Side-chain swaps in a minibinder against UPF0102 protein AUJ89_02515

The starting design was a helical minibinder of 94 residues, set against UPF0102 protein AUJ89_02515 from an unclassified member of Candidatus Omnitrophota. All structures and binding changes described here came from computer prediction, with none measured at the bench.

Target sequence, possibly one domain of the protein: MAKTKEVGRWAECIAAHFLNIKGFKILSRNFNTRFGEIDIVAQGDGVIAFVEVRFRGKGSYLLPEETITYKKQQRIKTAASIYMNSFDLTDANVRFDVICVSKDKWFMLPNVRHIVDAF

Starting binder sequence: SAREELIEAYEELGELMEEFLEANGIDPDDFENELIFGINLGLLMGNPPIEALEKLRDSDRLSKVFSEEQLEEVRERLEEVLEAAREAREAARQ

Folding the sequences together gives this model.
Amino acid sequence: MAKTKEVGRWAECIAAHFLNIKGFKILSRNFNTRFGEIDIVAQGDGVIAFVEVRFRGKGSYLLPEETITYKKQQRIKTAASIYMNSFDLTDANVRFDVICVSKDKWFMLPNVRHIVDAF
Amino acid sequence: SAREELIEAYEELGELMEEFLEANGIDPDDFENELIFGINLGLLMGNPPIEALEKLRDSDRLSKVFSEEQLEEVRERLEEVLEAAREAREAARQ
């Protein structure tokens, strides 16, 4: 339990820094509502990107974008609508991205894959 | 490049430590902690994590999991990583 939460926080931290290096401004992290949550909200590439962060550990062979269910996508979209209304961003162009963080060994650098416009 | 050499040195240290942990009956995934994640983050971001590596070197954690012979070898490799990290920091400032 604690290790799973800790790894998730590290993956999100890696994703946020990766976005910063790419020139995105991080607007929010862990935006939670009753109806859904968003891991990272970032501004760049002329859009507001709502980013889902996925972590794949040792031995995983499934592509992370293949594991995001339609239900999860709808929860993210609902939370994004709430975010946009809350911050008066209803005219902004929006995009839904996935950042996949994967790691085979504890001492190896994680692989970061940014899937733009994933859904 | 200096960054590539640092990453290779760190991976060699990690392979050695993994071998020793397994030989000692310790799951290498259980060795990972906040400090190790911090080192990996620094390496990923291109910021040589000298302070975090020094904390690892000086940590009681290493002596708790490695024999004296293993620890001597791990510390020698860790000093090589620290030297590479200092060289990478110098190269990044150009």
């Amino acid at each position: 339990m604690a290790k799973t939460k800790e790894v998730g926080r590290w993956a999100e931290c890696i994703a946020a820094h990766f976005l910063n290096i790419k020139g995105f401004k991080i607007l929010s992290r862990n935006f939670n509502t009753r109806f859904g949550e968003i891991d990272i909200v970032a501004q760049g590439d002329g859009v507001i990107a709502f980013v889902e962060v996925r972590f794949r550990g040792k031995g995983s062979y499934l592509l992370p974008e293949e594991t995001i269910t339609y239900k999860k996508q709808q929860r993210i979209k609902t939370a994004a609508s709430i975010y946009m209304n809350s911050f008066d961003l209803t005219d902004a162009n929006v995009r839904f991205d996935v950042i996949c963080v994967s790691k085979d060994k504890w001492f190896m650098l994680p692989n970061v894959r940014h899937i733009v416009d994933a859904f | 490049s200096a960054r590539e050499e640092l990453i290779e040195a760190y991976e060699e240290l990690g392979e050695l430590m993994e071998e020793f942990l397994e030989a000692n009956g310790i799951d290498p995934d259980d060795f990972e902690n906040e400090l190790i994640f911090g080192i990996n983050l620094g390496l990923l971001m291109g910021n040589p994590p000298i302070e975090a590596l020094e904390k690892l070197r000086d940590s009681d954690r290493l002596s708790k999991v490695f024999s004296e012979e293993q620890l001597e070898e791990v510390r020698e490799r860790l000093e090589e990583v620290l030297e590479a990290a200092r060289e990478a920091r110098e190269a990044a400032r150009q």

The binder's first helix lay along a target loop: I7 rested on L109, and Y10, E11, E15 and E18 on F107, with E18 also forming a salt bridge to K105. Binder residues M17, F31, E32 and I36 surrounded the target's W106, and N40 hydrogen-bonded to its backbone. The binder's second helix met a target helix, placing E34 and F37 on the target's W10, L44 on I14 and M45 on H17. Binder D30 and E32 paired with the target's K3 and K103.

Every swap below is in the binder, and each mutant was compared with its parent, the best design up to that point.

The Y10W, E32D mutant was predicted to engage the target about as strongly as the parent. The tryptophan stayed against the target's F107 and added a hydrogen bond to its backbone, while the shorter aspartate still reached K103 and W106. Binder E11 lost contact with F107. Both swaps preserved the side chain's character, and neither was kept.

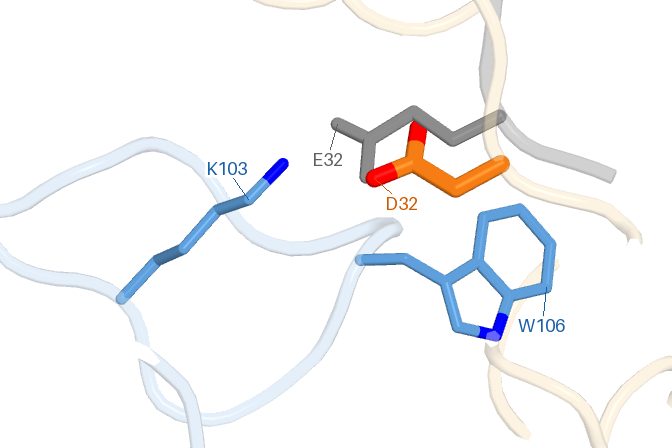
E32D beside the target's K103 and W106, with the old side chain gray, the new one orange and target residues blue. These views use one predicted model apiece and draw its polar contacts as dashes; the text counts only contacts that most of the models share.

Mutant E18V, F37M behaved as a weaker binder in the prediction. Valine could not supply E18's salt bridge to the target's K105, and methionine replaced the flat ring that had lain on the target's W10. Either loss could have mattered, but the mutant could not be placed reliably, so its contacts were unknown.

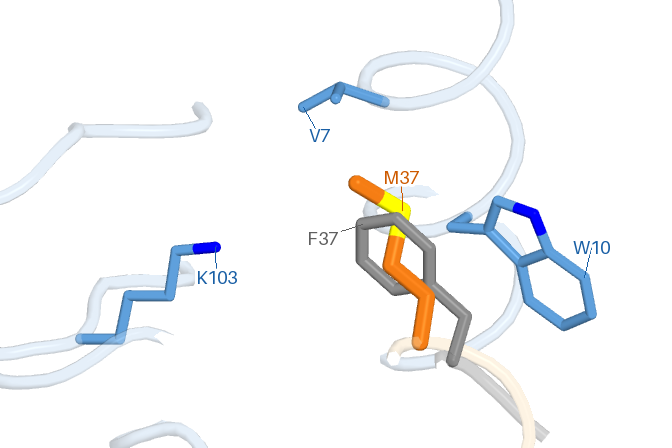
F37M with the target's V7, W10 and K103.

With E11R and E18D, the complex was expected to form less readily. Both glutamates had leaned on the target's F107. Arginine brought positive charge toward a loop that already carried K105, and aspartate shortened the reach to that lysine. With no dependable pose, these remained possible explanations.

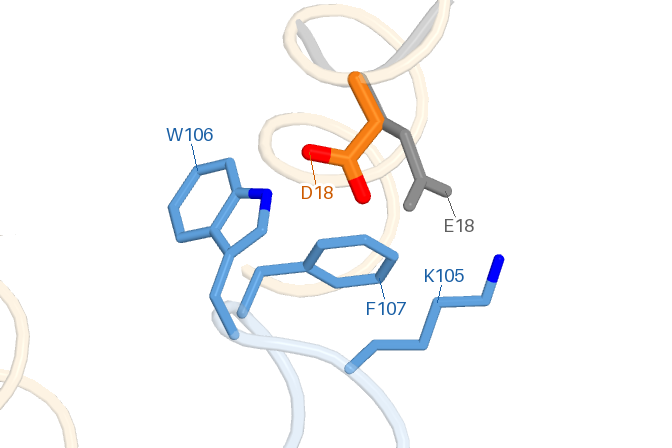
E18D, laid onto the parent's pose, with the target's K105, W106 and F107.

The modeled complex suggested that E11Q, G14M and F31I loosened binding, and its arrangement was uncertain. Binder G14 had only grazed the target's W106 and F107, so methionine may have crowded a space that glycine left open. The other swaps removed a charge beside F107 and an aromatic ring from W106.

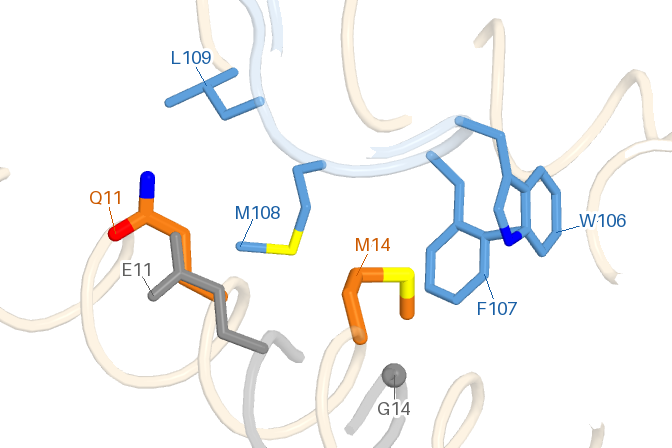
E11Q and G14M with the target's W106, F107, M108 and L109.

The D30E, I36A mutant was computed to engage the target less strongly than the parent, and it found no clear docking position. Glutamate retained the charge that had paired with the target's K3, whereas alanine removed most of a side chain that had covered W106. Lost packing seemed the likelier cause, though the two were not separated.

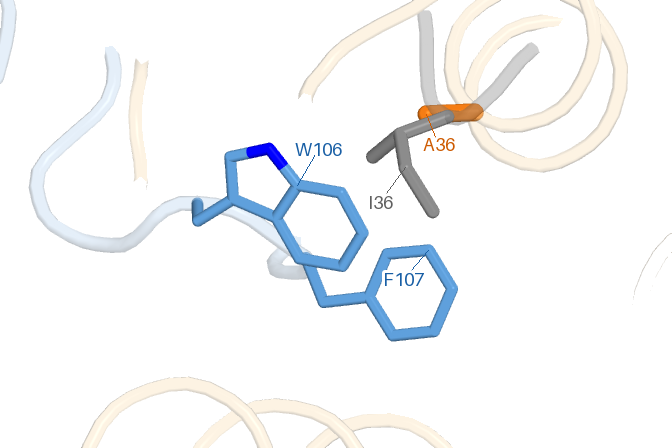
I36A with the target's W106 and F107.

Mutant P48I, P49I, V81A behaved as a poorer binder in the model, with no trustworthy placement. None of these positions had touched the target consistently, so contacts did not explain the result. Replacing two loop prolines and shrinking a residue in the fifth helix may have unsettled the binder's own fold.

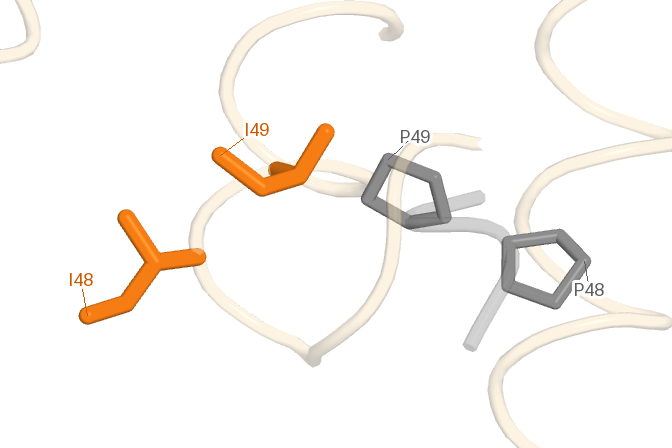
P48I and P49I, laid onto the parent's pose, with no target residue near enough to draw.

Given E15P, F37L and L44N, the binder was predicted to form its complex less readily. The replaced residues had contacted the target's F107, W10 and I14, respectively. Proline tends to break helices, leucine lacks an aromatic face, and asparagine is a poor partner for isoleucine. The pose was too uncertain to distinguish these liabilities.

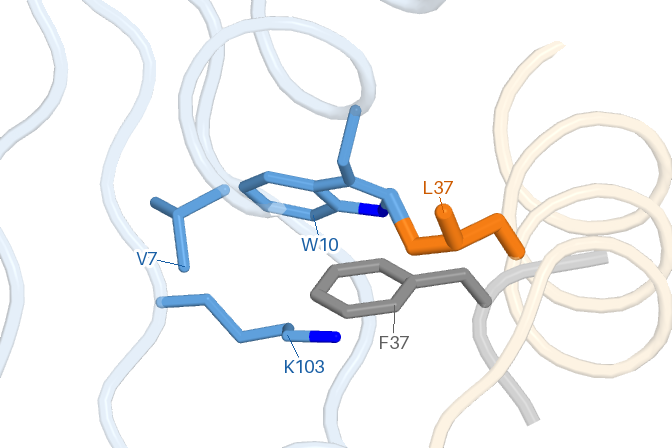
F37L with the target's V7, W10 and K103.

Modeling suggested that F31V with L41A weakened binding, leaving the binding mode unresolved. F31 had packed against the target's W106, while L41 had only brushed C13. Both swaps removed hydrophobic bulk, which may have supported the binder's fold as well as the interface.

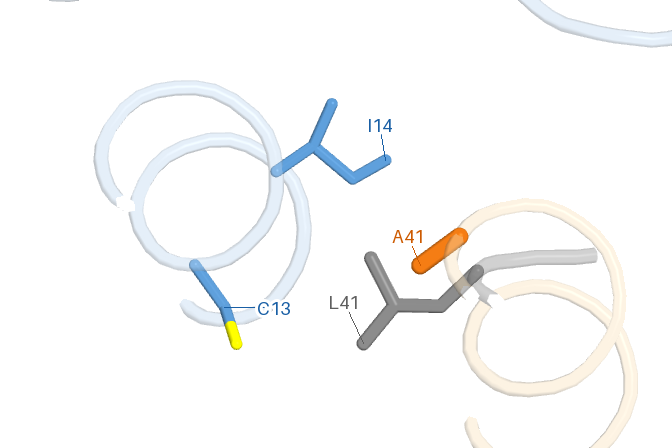
L41A with the target's C13 and I14.

The N40I, M45I mutant was predicted to engage the target more strongly than the parent. Position 40 traded its hydrogen bond to the target's W106 backbone for packing against F107, and I45 took over methionine's contact with H17. Binder Y10 gained a hydrogen bond to the F107 backbone and P28 settled against W106, while E11 slipped off F107. A nonpolar side chain plausibly suited the greasy surroundings of position 40, although M45I may have contributed. This mutant became the parent.

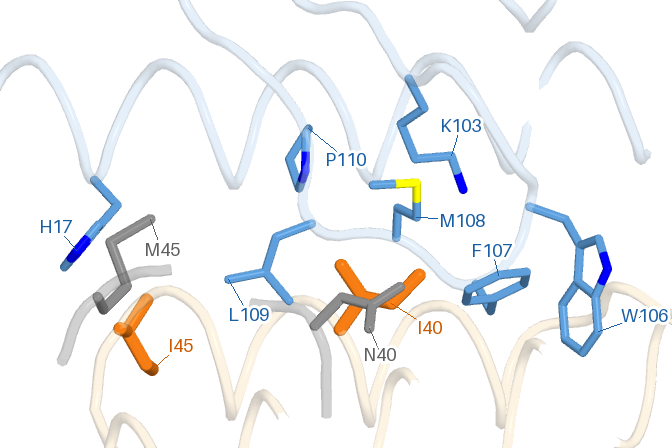
N40I and M45I with the target's H17, K103 and W106 through P110.

Mutant E32D, F37Y behaved much like the new parent in the prediction. The aspartate lost steady contact with the target's K103 and W106, the tyrosine lay on the target's V7 and W10 as phenylalanine had, and binder L41 gained packing on I14. Either the contacts at position 32 were dispensable or other changes offset their loss. The parent was retained.

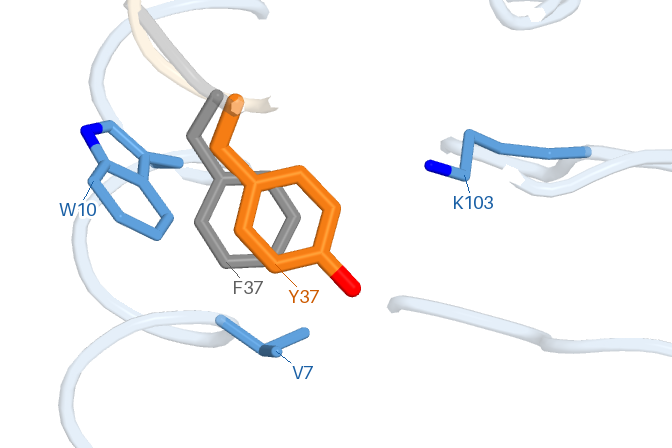
F37Y with the target's V7, W10 and K103.

With E11F and P28W, the complex was expected to assemble less readily, and no reliable geometry emerged. E11 had been at the fringe of the target's F107, M108 and L109, and P28 had rested on W106. Two large rings may not have fitted, or the binder's loop may have needed proline's rigidity.

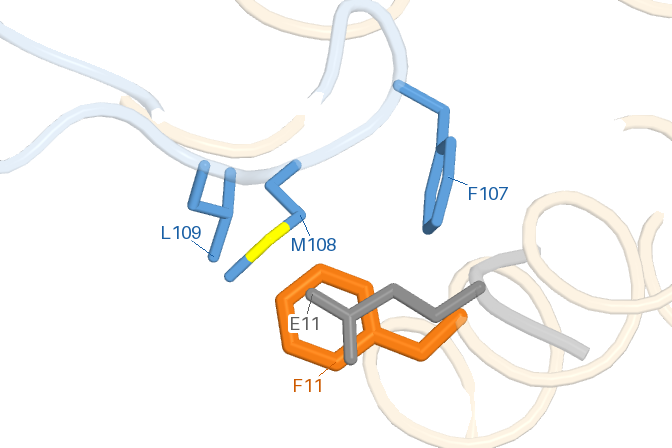
E11F with the target's F107, M108 and L109.

The modeled complex suggested that Y10W, F37Y and L44V tightened binding greatly. The binder's new W10 kept both the packing and the hydrogen bond at F107. Y37 stayed on the target's V7 and W10 and added a backbone hydrogen bond to the latter. V44 retained leucine's contacts with I14, L109 and P110 and gained a backbone hydrogen bond to H17. Binder E15 now paired with K105, and L41 packed on I14.

The smaller valine may have let the second helix sit closer. Y10W and F37Y had each appeared in a mutant with little predicted change, but always alongside E32D and in a different background, so L44V could not take sole credit. All three swaps went into the next parent.

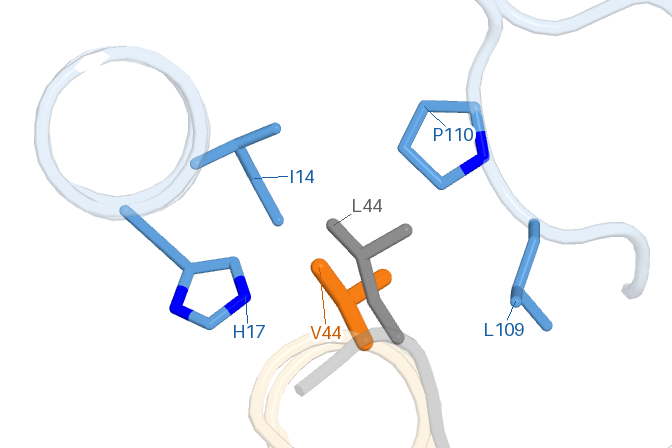
L44V with the target's I14, H17, L109 and P110.

The W10Y, I36V mutant was computed to engage the target less strongly than this parent. Tyrosine made the same kinds of contact with the target's F107, valine still touched W106, and the K105 salt bridge passed from binder E15 to E18. The contacts explained little, though both smaller side chains probably buried less surface.

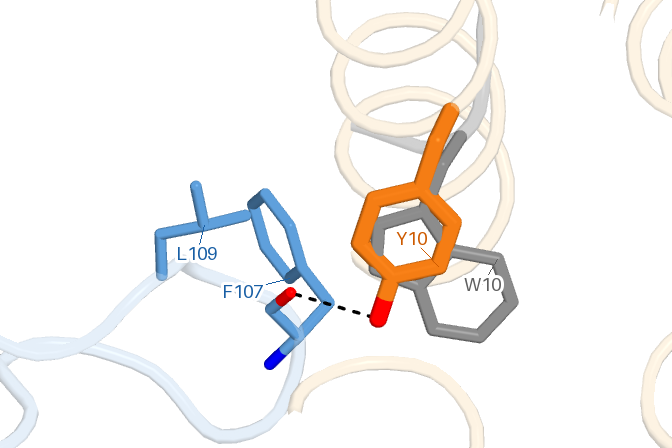
W10Y with the target's F107 and L109.

Mutant E11Q, E79D behaved as the parent's near equal in the model and was not adopted. Glutamine remained peripheral to the target's F107 and L109, and position 79 made no lasting target contact. Binder E18 gained a hydrogen bond to W106 as E15 lost its salt bridge to K105. This suggested that E11Q had not been the main problem in the mutant with G14M and F31I.

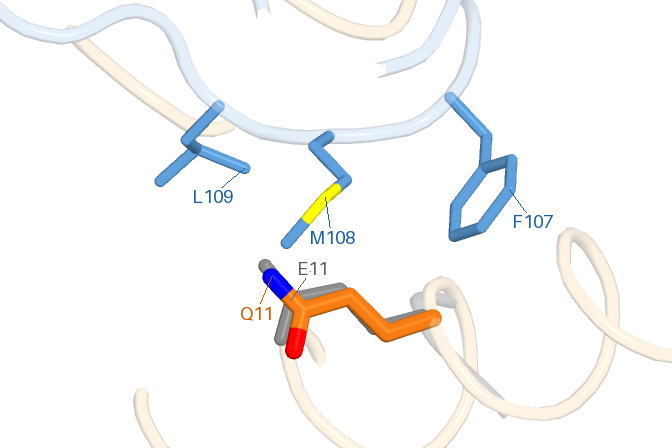
E11Q with the target's F107, M108 and L109.

Given E18R, I40A and L41I, the complex was predicted to form far less readily and had no credible pose. In the parent, I40 spanned the target's W10 and F107, which alanine would be too short to do. L41I reshaped the side chain against C13 and I14, and E18R put positive charge on F107, near K105. Any of these could have contributed.

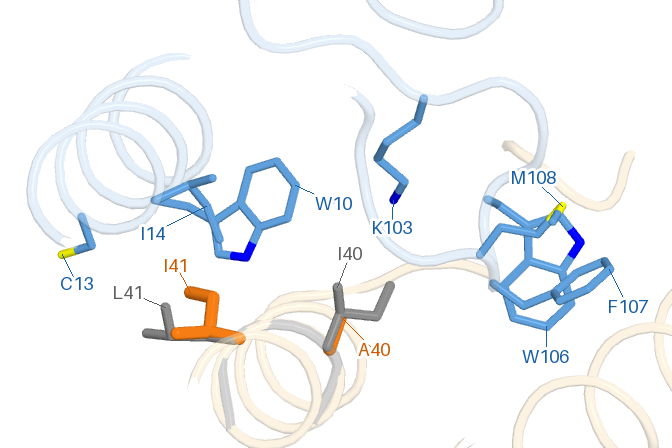
L41I and I40A, laid onto the parent's pose, with the target's W10, C13, I14, K103, W106, F107 and M108.

The modeled complex suggested that E11M, I40T and V44L loosened binding sharply. Methionine gained packing on the target's F107 and M108, but threonine lost the target's W10 and held only F107. Leucine kept its three packing partners without the hydrogen bond to H17. Binder L41 left C13, and E18 replaced E15 at K105. The losses were consistent with a poorly seated second helix, for which added packing at position 11 did not compensate.

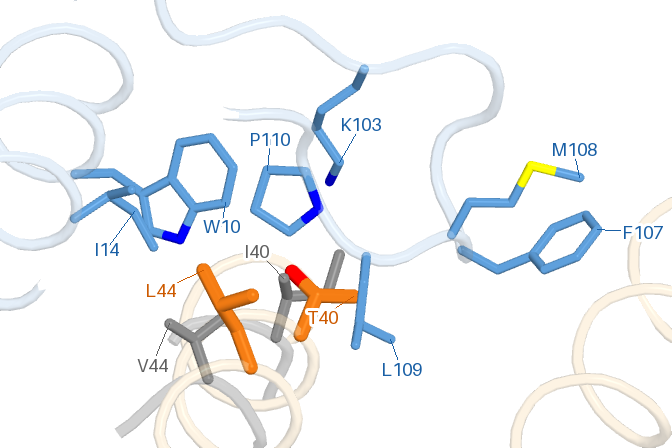
I40T and V44L with the target's W10, I14, K103 and F107 through P110.

The E15Q, Y37S, I40E mutant was predicted to engage the target far less strongly, with no settled orientation. Glutamine gave up the charge that paired with the target's K105, and serine removed the ring covering its V7 and W10. Glutamate put a charge where isoleucine had lain between two aromatic residues, which was probably costly.

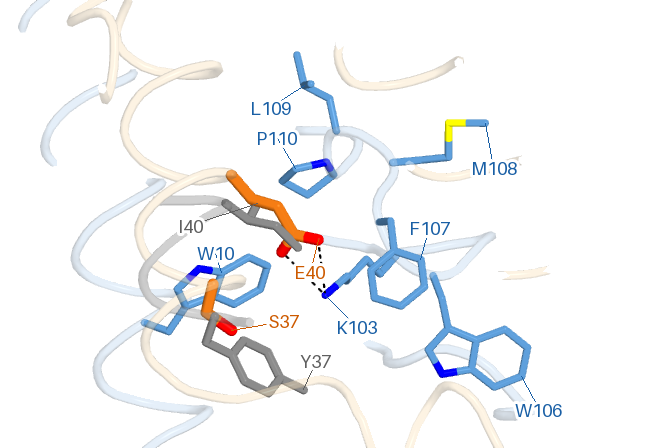
I40E and Y37S with the target's W10, K103 and W106 through P110.

Mutant W10F, Y37G, V44G behaved as a severely weakened binder in the prediction and could not be positioned with confidence. Phenylalanine offered the target's F107 a smaller ring with no side-chain hydrogen-bond donor. The glycines stripped away packing on the target's V7, W10, I14, L109 and P110, and probably destabilized the second helix too.

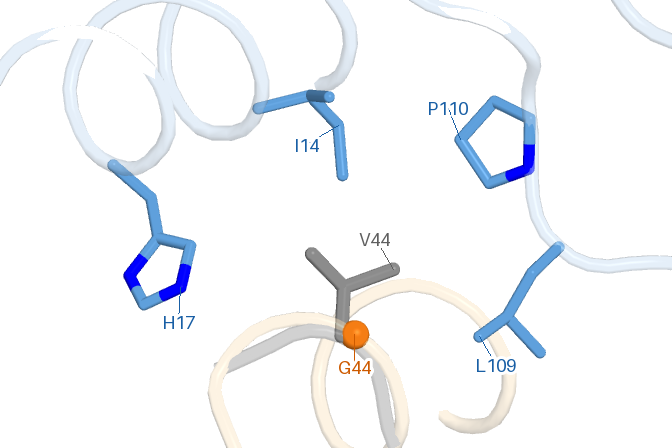
V44G, laid onto the parent's pose, with the target's I14, H17, L109 and P110.

The best design overall carried Y10W, F37Y, N40I, L44V and M45I. It was predicted to bind far better than the start, with a confidently modeled interface.

Final binder sequence: SAREELIEAWEELGELMEEFLEANGIDPDDFENELIYGIILGLVIGNPPIEALEKLRDSDRLSKVFSEEQLEEVRERLEEVLEAAREAREAARQ

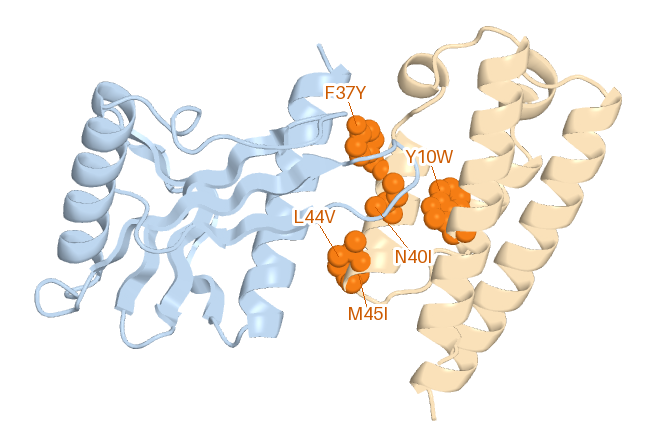
The whole final complex, with the target pale blue, the binder pale orange and side chains that differ from the start as orange spheres.

Taken together, the predictions favored a mostly hydrophobic face covering both the target's W106 to P110 loop and its helix from V7 to H17. On the binder's second helix, that meant an aromatic residue at 37 over the target's V7 and W10, isoleucine at 40 between the target's W10 and F107, leucine at 41 on C13 and I14, a compact valine at 44 against I14, L109 and P110, and isoleucine at 45 on H17. They also favored tryptophan at binder position 10, to pack on F107 and bond to its backbone, and keeping binder M17, P28, F31 and I36 around W106. Glutamates at 15 and 18 suited the target's K105, although no particular salt bridge appeared essential.

The predictions disfavored mutants with small or polar residues at 37, 40 or 44, less bulk around W106, added positive charge near K105, or changes likely to disturb the binder's helices and proline-bearing loops. Because every swap came in combination, these preferences are better supported as a set than one by one.